Client: The target is a DUF2188 domain-containing protein from Mycobacteriaceae, and the binder is a nanobody. Where do they meet?

Target sequence: MSRPDINAGAWYLRARPDGSWDVCEPTTGEAYARVTGDPETGELRVSGDPIAGEAGAEAVRRFLRQFVP

Starting nanobody: QVQLVQSGGGLVQAGGSLRLSCAASVRDGIITLMGWYRQAPGKQRELVADINRGGSTEYADSGKGRFTISRDNAKNTVYLQMNRLKPEDTAVYYCHAFSIGEDAGEAWGQGTQVTVSS

Consultant: At the target's N-terminal loop and a helix near its C-terminus. All structures and binding outcomes here are computed, not measured. Numbering runs sequentially along each chain.

On the helix, target Arg62 forms a salt bridge with binder Glu106, amid binder Leu33, Tyr37, His96, Phe98 and Trp108. Target Arg65 pairs with binder Asp50 and Glu58.

Client: Is the binder change p.Asp103Pro beneficial, detrimental or neutral?

Consultant: Beneficial, by prediction, and this mutant becomes the best design so far. In CDR3, aspartate makes no lasting contact, whereas proline rests against target Asp5 and Tyr12. Binder Ala104 also gains backbone hydrogen bonds with target Asp5 and Asn7, suggesting that the rigid ring shapes the loop for pairing.

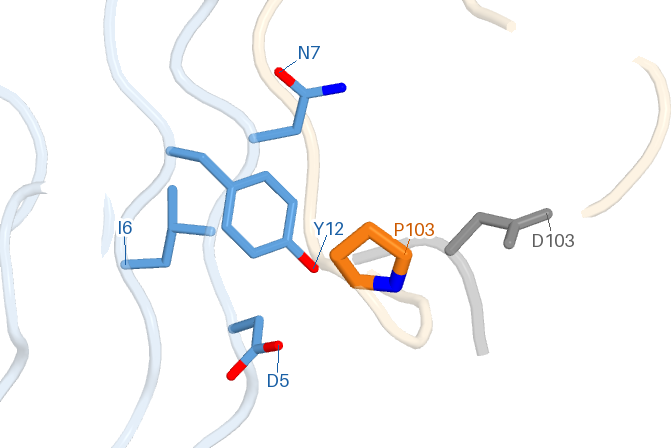
The change p.Asp103Pro, with the old side chain gray, the new one orange, and target Asp5, Ile6, Asn7 and Tyr12 blue. Dashes in these pictures mark polar contacts in a single prediction; the text follows the consensus of the predictions, so the two can differ.

Client: What do p.Asp50Asn and p.Thr57Val together do to binding?

Consultant: They greatly impair predicted binding and are dropped. In CDR2, Asp50 has a salt bridge to target Arg65, which binder Thr57 only grazes. The mutant cannot be placed reliably. Losing the charge is a plausible cause, but neither change is tested alone.

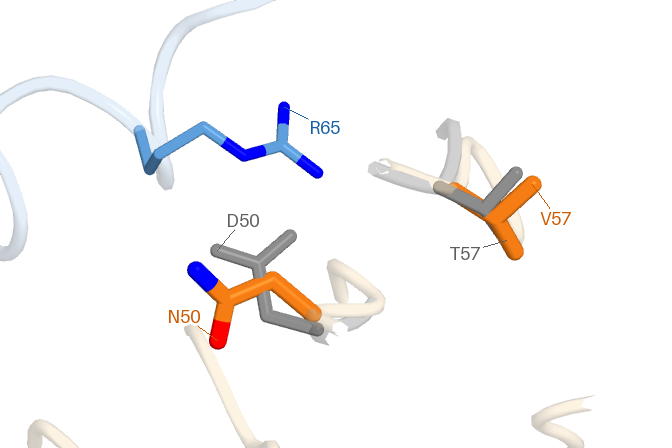
Changes p.Asp50Asn and p.Thr57Val, overlaid on the earlier pose near target Arg65.

Client: Do p.Ile100Val and p.Glu106Leu make it a weaker binder?

Consultant: Yes, far weaker in the prediction, with no dependable pose. Binder Ile100 hardly reaches target Gln66, but binder Glu106 pairs its backbone with target Asn7 and its charge with target Arg62. Leucine cannot form that salt bridge, which may be the larger problem.

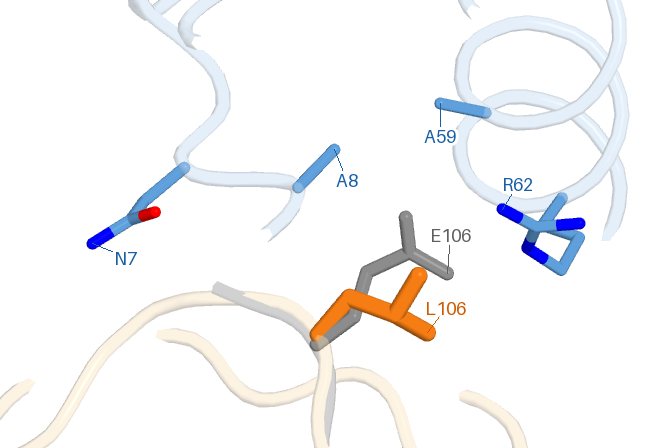
The change p.Glu106Leu, overlaid on the earlier pose near target Asn7 and Arg62.

Client: How do p.Asp50Phe and p.Asn52Tyr affect the thermodynamic favourability of binding?

Consultant: It is predicted to fall sharply, leaving no trustworthy complex. Binder Asp50 ordinarily offsets the charge of target Arg65, while binder Asn52 hydrogen bonds to the target backbone at Arg65 and Val68. Two aromatic rings probably fit this polar patch poorly.

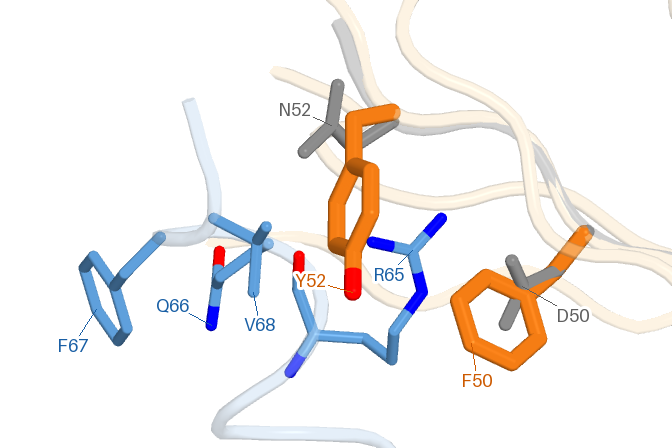
Changes p.Asp50Phe and p.Asn52Tyr, overlaid on the earlier pose near target Arg65 to Val68.

Client: Which label suits p.Ser56Arg with p.Pro103Asp: beneficial, detrimental or neutral?

Consultant: Strongly detrimental, as modelled, and the pose becomes uncertain. Binder Ser56 hydrogen bonds to target Arg65, so arginine here could bring repulsion. The mutant also gives up the proline lying against target Asp5 and Tyr12. Either could contribute.

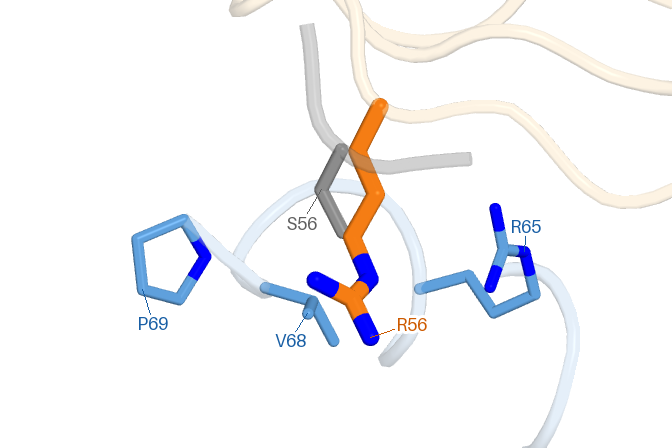
The change p.Ser56Arg with target Arg65, Val68 and Pro69.

Client: Explain what p.Asn52Tyr and p.Glu106Asp do to binding.

Consultant: They severely impair computed binding, and no reliable pose emerges. Tyrosine may disrupt the asparagine's bonds to the target backbone. Aspartate keeps the glutamate's charge but is shorter, and might not reach target Arg62. Their effects cannot be separated.

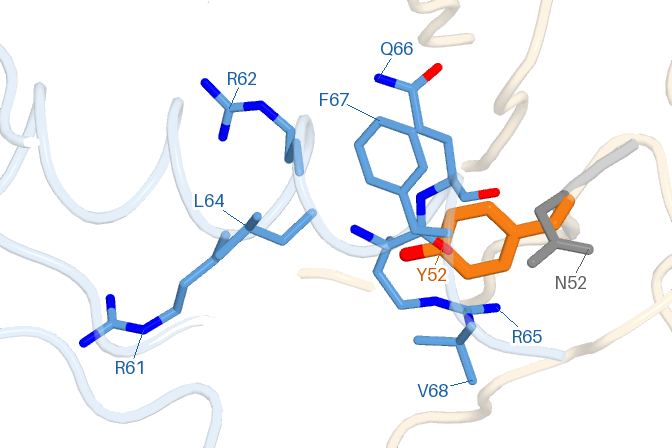
The change p.Asn52Tyr, overlaid on the earlier pose near target Arg65, Gln66 and Val68.

Client: Does p.Gly105Thr weaken the binder?

Consultant: No, it is predicted to bind far more strongly, making this the best design so far. Glycine scarcely meets target Asn7, whereas threonine packs against it, as binder Pro103 now does. The branched side chain may both add surface and steady CDR3.

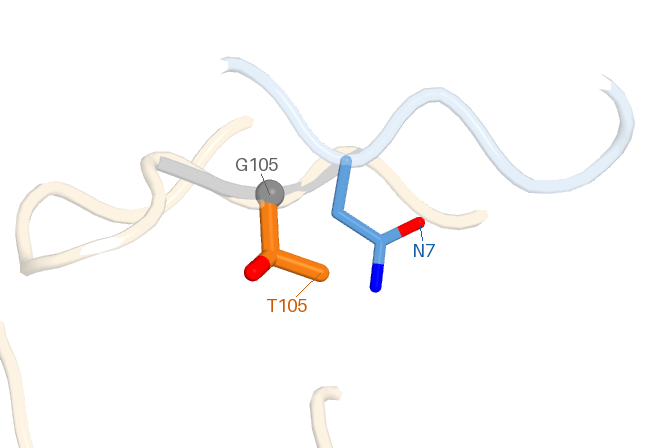
The change p.Gly105Thr with target Asn7.

Client: What happens to the favourability of binding with p.His96Phe?

Consultant: It goes down in the prediction, so histidine stays. Both rings lie against target Arg62, but elsewhere binder Asp50 and Asn52 lose some packing while other hydrogen bonds appear. A polar ring may suit the arginine better, though the contacts give no clear explanation.

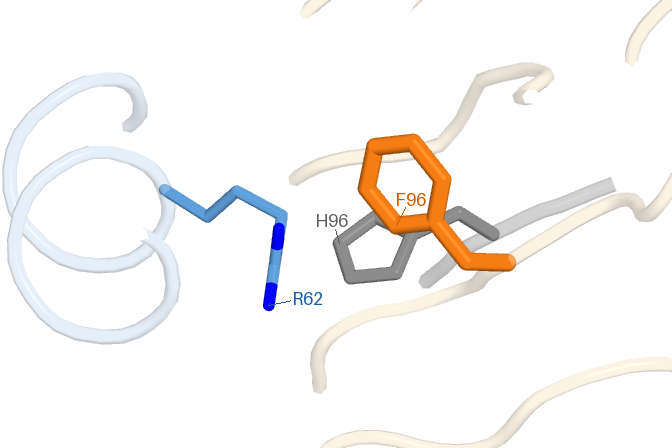
The change p.His96Phe with target Arg62.

Client: Is p.Pro103Leu with p.Thr105Gly beneficial, detrimental or neutral?

Consultant: Detrimental to modelled binding. Leucine loses the proline's contacts with target Asp5, Ile6, Asn7 and Tyr12, and glycine gives up the threonine's packing against target Asn7. Binder Ala104 gains contact with target Pro4 and Ile6, apparently without compensating.

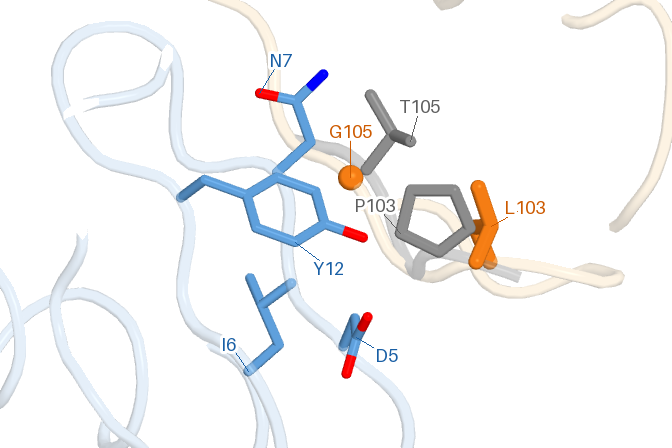
Changes p.Pro103Leu and p.Thr105Gly with target Asp5, Ile6, Asn7 and Tyr12.

Client: What does p.Thr57Asn do to binding?

Consultant: It leaves predicted binding about the same and is not kept. Both residues merely brush target Arg65, so this CDR2 side chain probably contributes little.

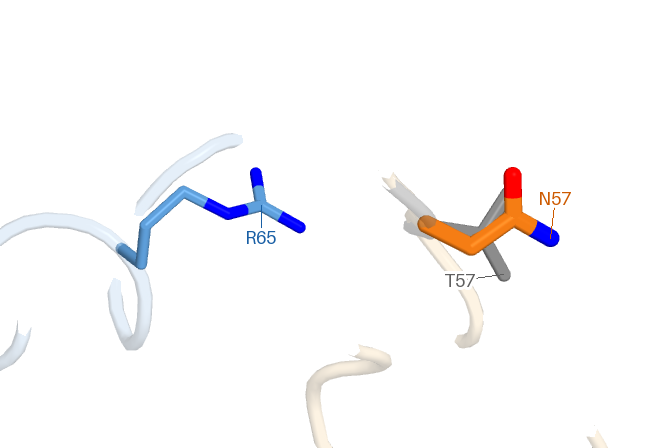
The change p.Thr57Asn with target Arg65.

Client: Do p.Leu33Phe and p.Ala104Val give a weaker binder?

Consultant: Yes, a much weaker one is expected, with no credible pose. Leu33 in CDR1 touches target Arg62 and Arg65, where a ring might crowd. Binder Ala104 pairs with the target loop's backbone, which valine's branching might disturb. Neither explanation is isolated.

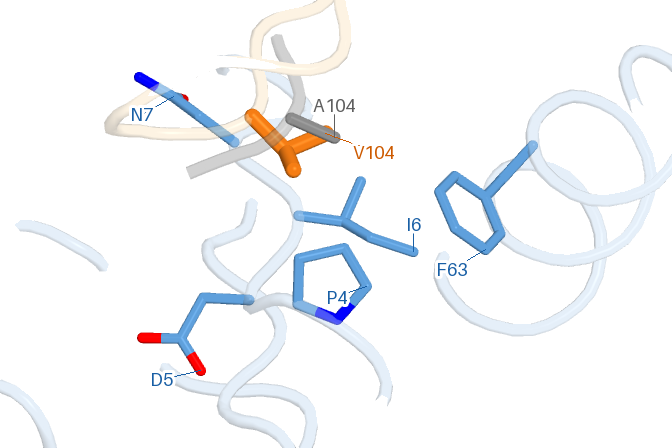
The change p.Ala104Val, overlaid on the earlier pose near target Asp5, Asn7 and Phe63.

Client: How is favourability affected by p.Asp50Gly and p.His96Ile?

Consultant: It drops steeply in the prediction, and the binder's placement is unresolved. Glycine removes the acid facing target Arg65, and isoleucine replaces the ring against target Arg62, so both arginine sites may suffer.

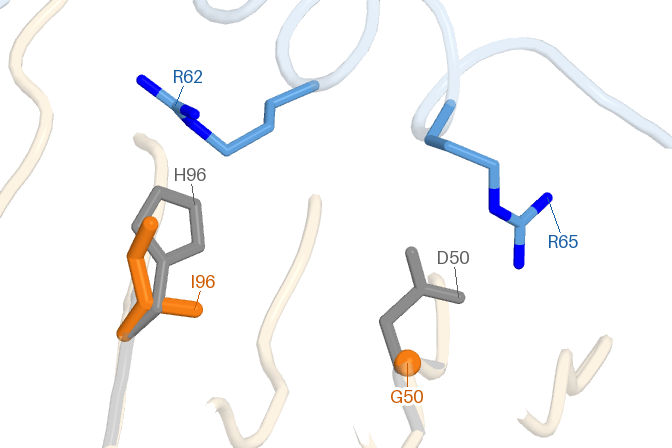
Changes p.Asp50Gly and p.His96Ile, overlaid on the earlier pose near target Arg62 and Arg65.

Client: Choose a label for p.Ala104Tyr: beneficial, detrimental or neutral.

Consultant: Roughly neutral, as computed, so alanine stays. Tyrosine keeps the backbone bonds and the contact with target Phe63, and also reaches target Pro4 and Gln66. Binder Thr105 loses its packing against target Asn7, perhaps cancelling the gain.

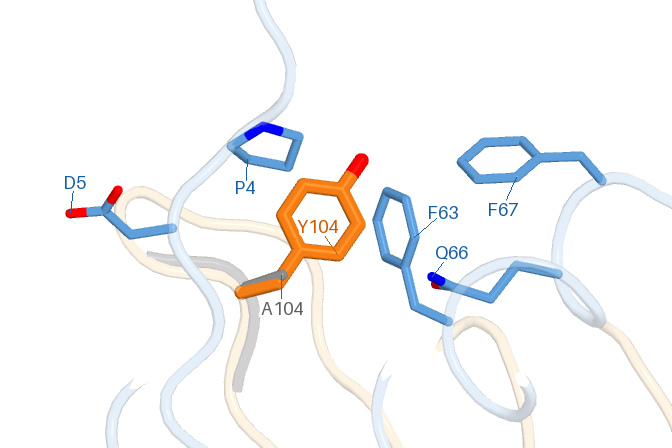
The change p.Ala104Tyr with target Pro4, Phe63 and Gln66.

Client: Explain the effect of p.Phe98Asn on binding.

Consultant: It impairs predicted binding. This CDR3 phenylalanine spans target Ile6, Arg62 and Phe63, linking loop and helix. Asparagine offers a hydrogen bond to the backbone of target Arg62 instead, which seems a poor exchange for that hydrophobic cover.

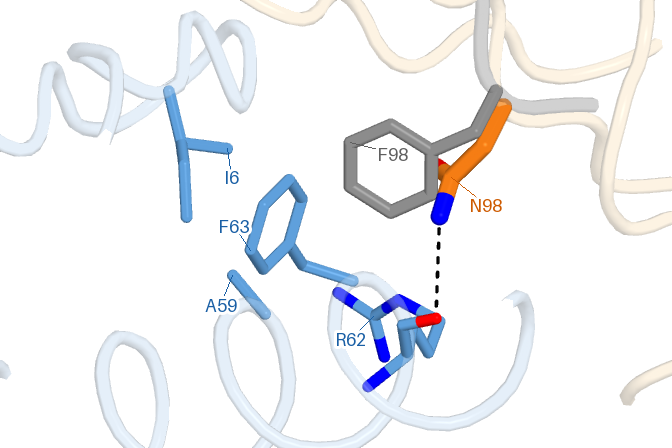
The change p.Phe98Asn with target Ile6, Arg62 and Phe63.

Client: Do p.Thr32Ser and p.Glu102Arg weaken the binder?

Consultant: No, they strengthen modelled binding, and this mutant becomes the best design so far. In CDR3, glutamate has no stable partner, whereas arginine hydrogen bonds to the backbone of target Ser2 and lies against target Pro4. In CDR1, serine still touches target Gln66 but loses the threonine's hydrogen bond. The new reach along the target loop may help, though the gain belongs to the pair.

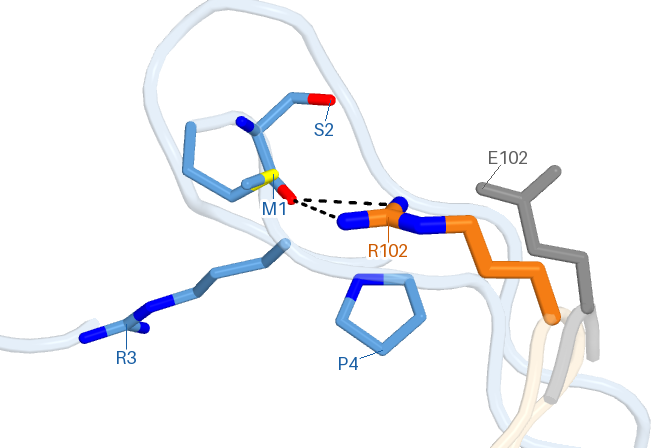
The change p.Glu102Arg with target Met1 to Pro4.

Client: In this background, how does p.Pro103Asp affect favourability?

Consultant: It is computed to go down, so proline stays. Aspartate touches target Asp5 and hydrogen bonds to target Tyr12, but loses contact with target Asn7, and binder Arg102 slips off target Pro4. This again suggests that proline organizes CDR3.

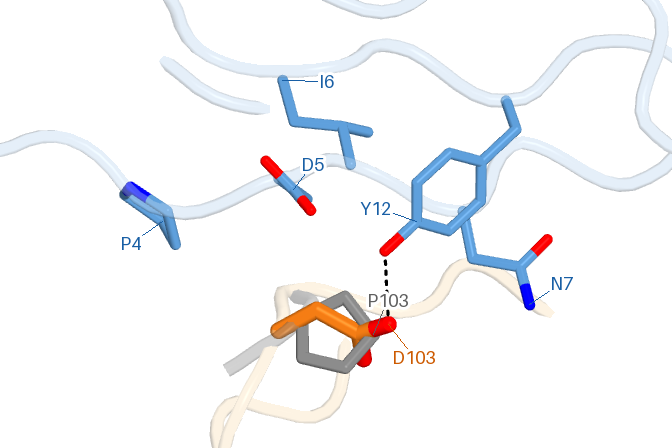
The change p.Pro103Asp with target Pro4, Asp5, Asn7 and Tyr12.

Client: Is p.Ala104Phe beneficial, detrimental or neutral?

Consultant: About neutral by prediction, and it is not carried forward. The backbone bonds persist and the ring adds contacts with target Pro4, Gln66 and Phe67, while binder Arg102 loses its contact with target Pro4. Backbone pairing seems to matter more here than added bulk.

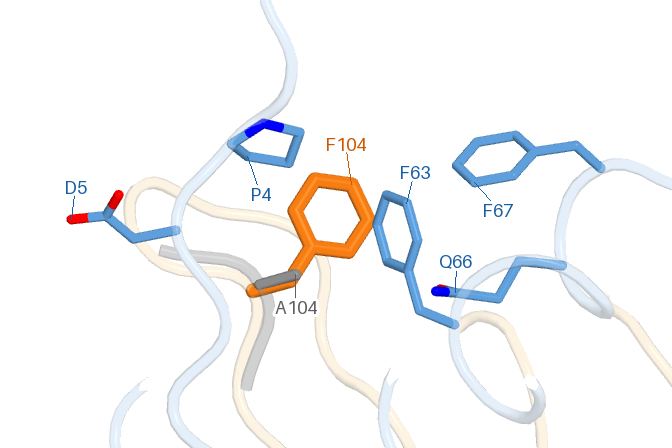
The change p.Ala104Phe with target Pro4, Phe63, Gln66 and Phe67.

Client: What do p.Ser56Ala and p.Thr57Pro do to binding?

Consultant: They are expected to impair it. The serine's hydrogen bonds to target Arg65 vanish, as does the one from binder Asn52, and proline makes no lasting contact. The missing hydroxyl, a distorted CDR2 backbone, or both could be responsible.

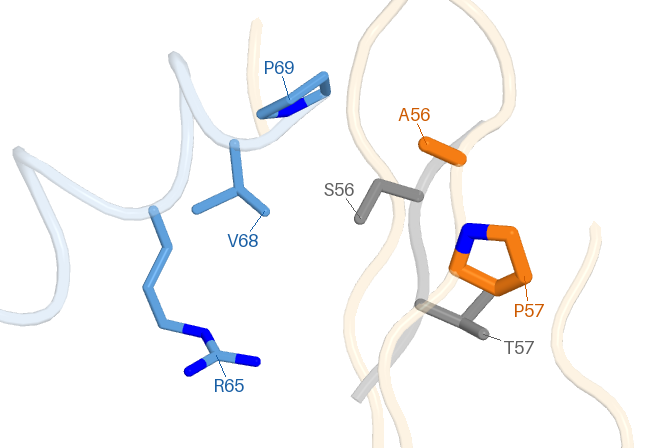
Changes p.Ser56Ala and p.Thr57Pro with target Arg65, Val68 and Pro69.

Client: Does p.Thr105Gly alone make a weaker binder?

Consultant: Yes, far weaker as predicted, so threonine stays. Neither binder position 105 nor binder Pro103 now packs against target Asn7. That is a small contact loss for such a large effect, so glycine's flexibility may also count.

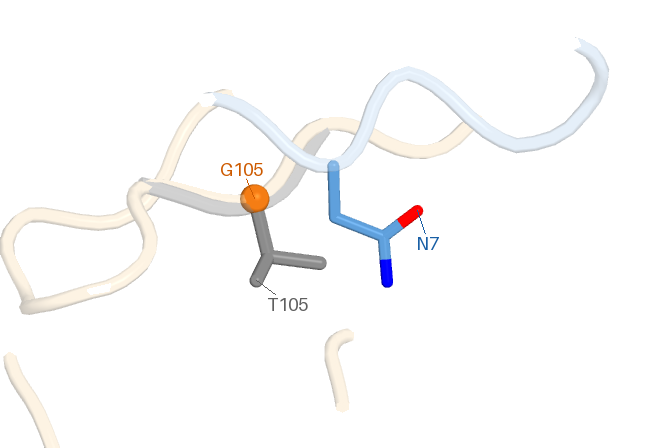
The change p.Thr105Gly with target Asn7.

Client: Which design comes out best overall?

Consultant: The one carrying p.Thr32Ser, p.Glu102Arg, p.Asp103Pro and p.Gly105Thr. Its predicted binding is far better than the starting nanobody's, and its interface is modelled with confidence.

Final sequence: QVQLVQSGGGLVQAGGSLRLSCAASVRDGIISLMGWYRQAPGKQRELVADINRGGSTEYADSGKGRFTISRDNAKNTVYLQMNRLKPEDTAVYYCHAFSIGRPATEAWGQGTQVTVSS

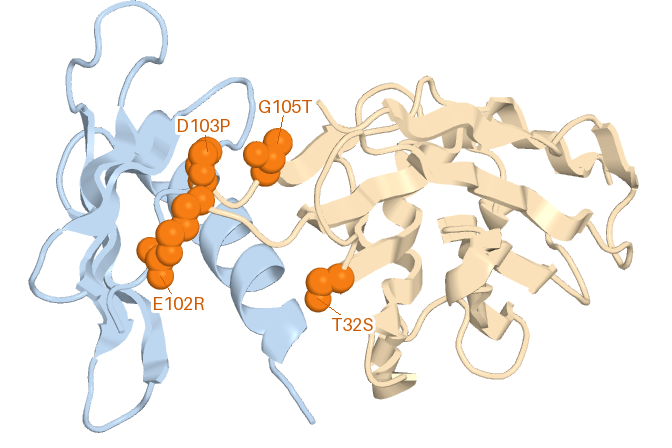
The whole final complex, with the target pale blue, the binder pale orange, and side chains that differ from the start as orange spheres.

Client: What does this target want from a binder?

Consultant: The predictions favor a CDR3 that lies along the target's N-terminal loop. On the binder, that means rigid Pro103, threonine rather than glycine at 105, and backbone pairing through 104 and 106. Alanine suffices at 104, where aromatic rings bring no clear gain. Binder Arg102 and Ser32 are favored as a pair.

At the helix, they favor acidic partners for both arginines. Target Arg62 takes binder Glu106, with the polar ring of His96 and the hydrophobic ring of Phe98 alongside. Target Arg65 takes binder Asp50 and Glu58, supported by small hydrogen-bonding side chains at binder positions 52 and 56.

Single changes argue against binder Phe96, Asn98, Asp103 and especially Gly105. The predictions also discourage replacing binder Asp50, Asn52, Ser56 or Glu106, though that evidence comes entirely from paired changes.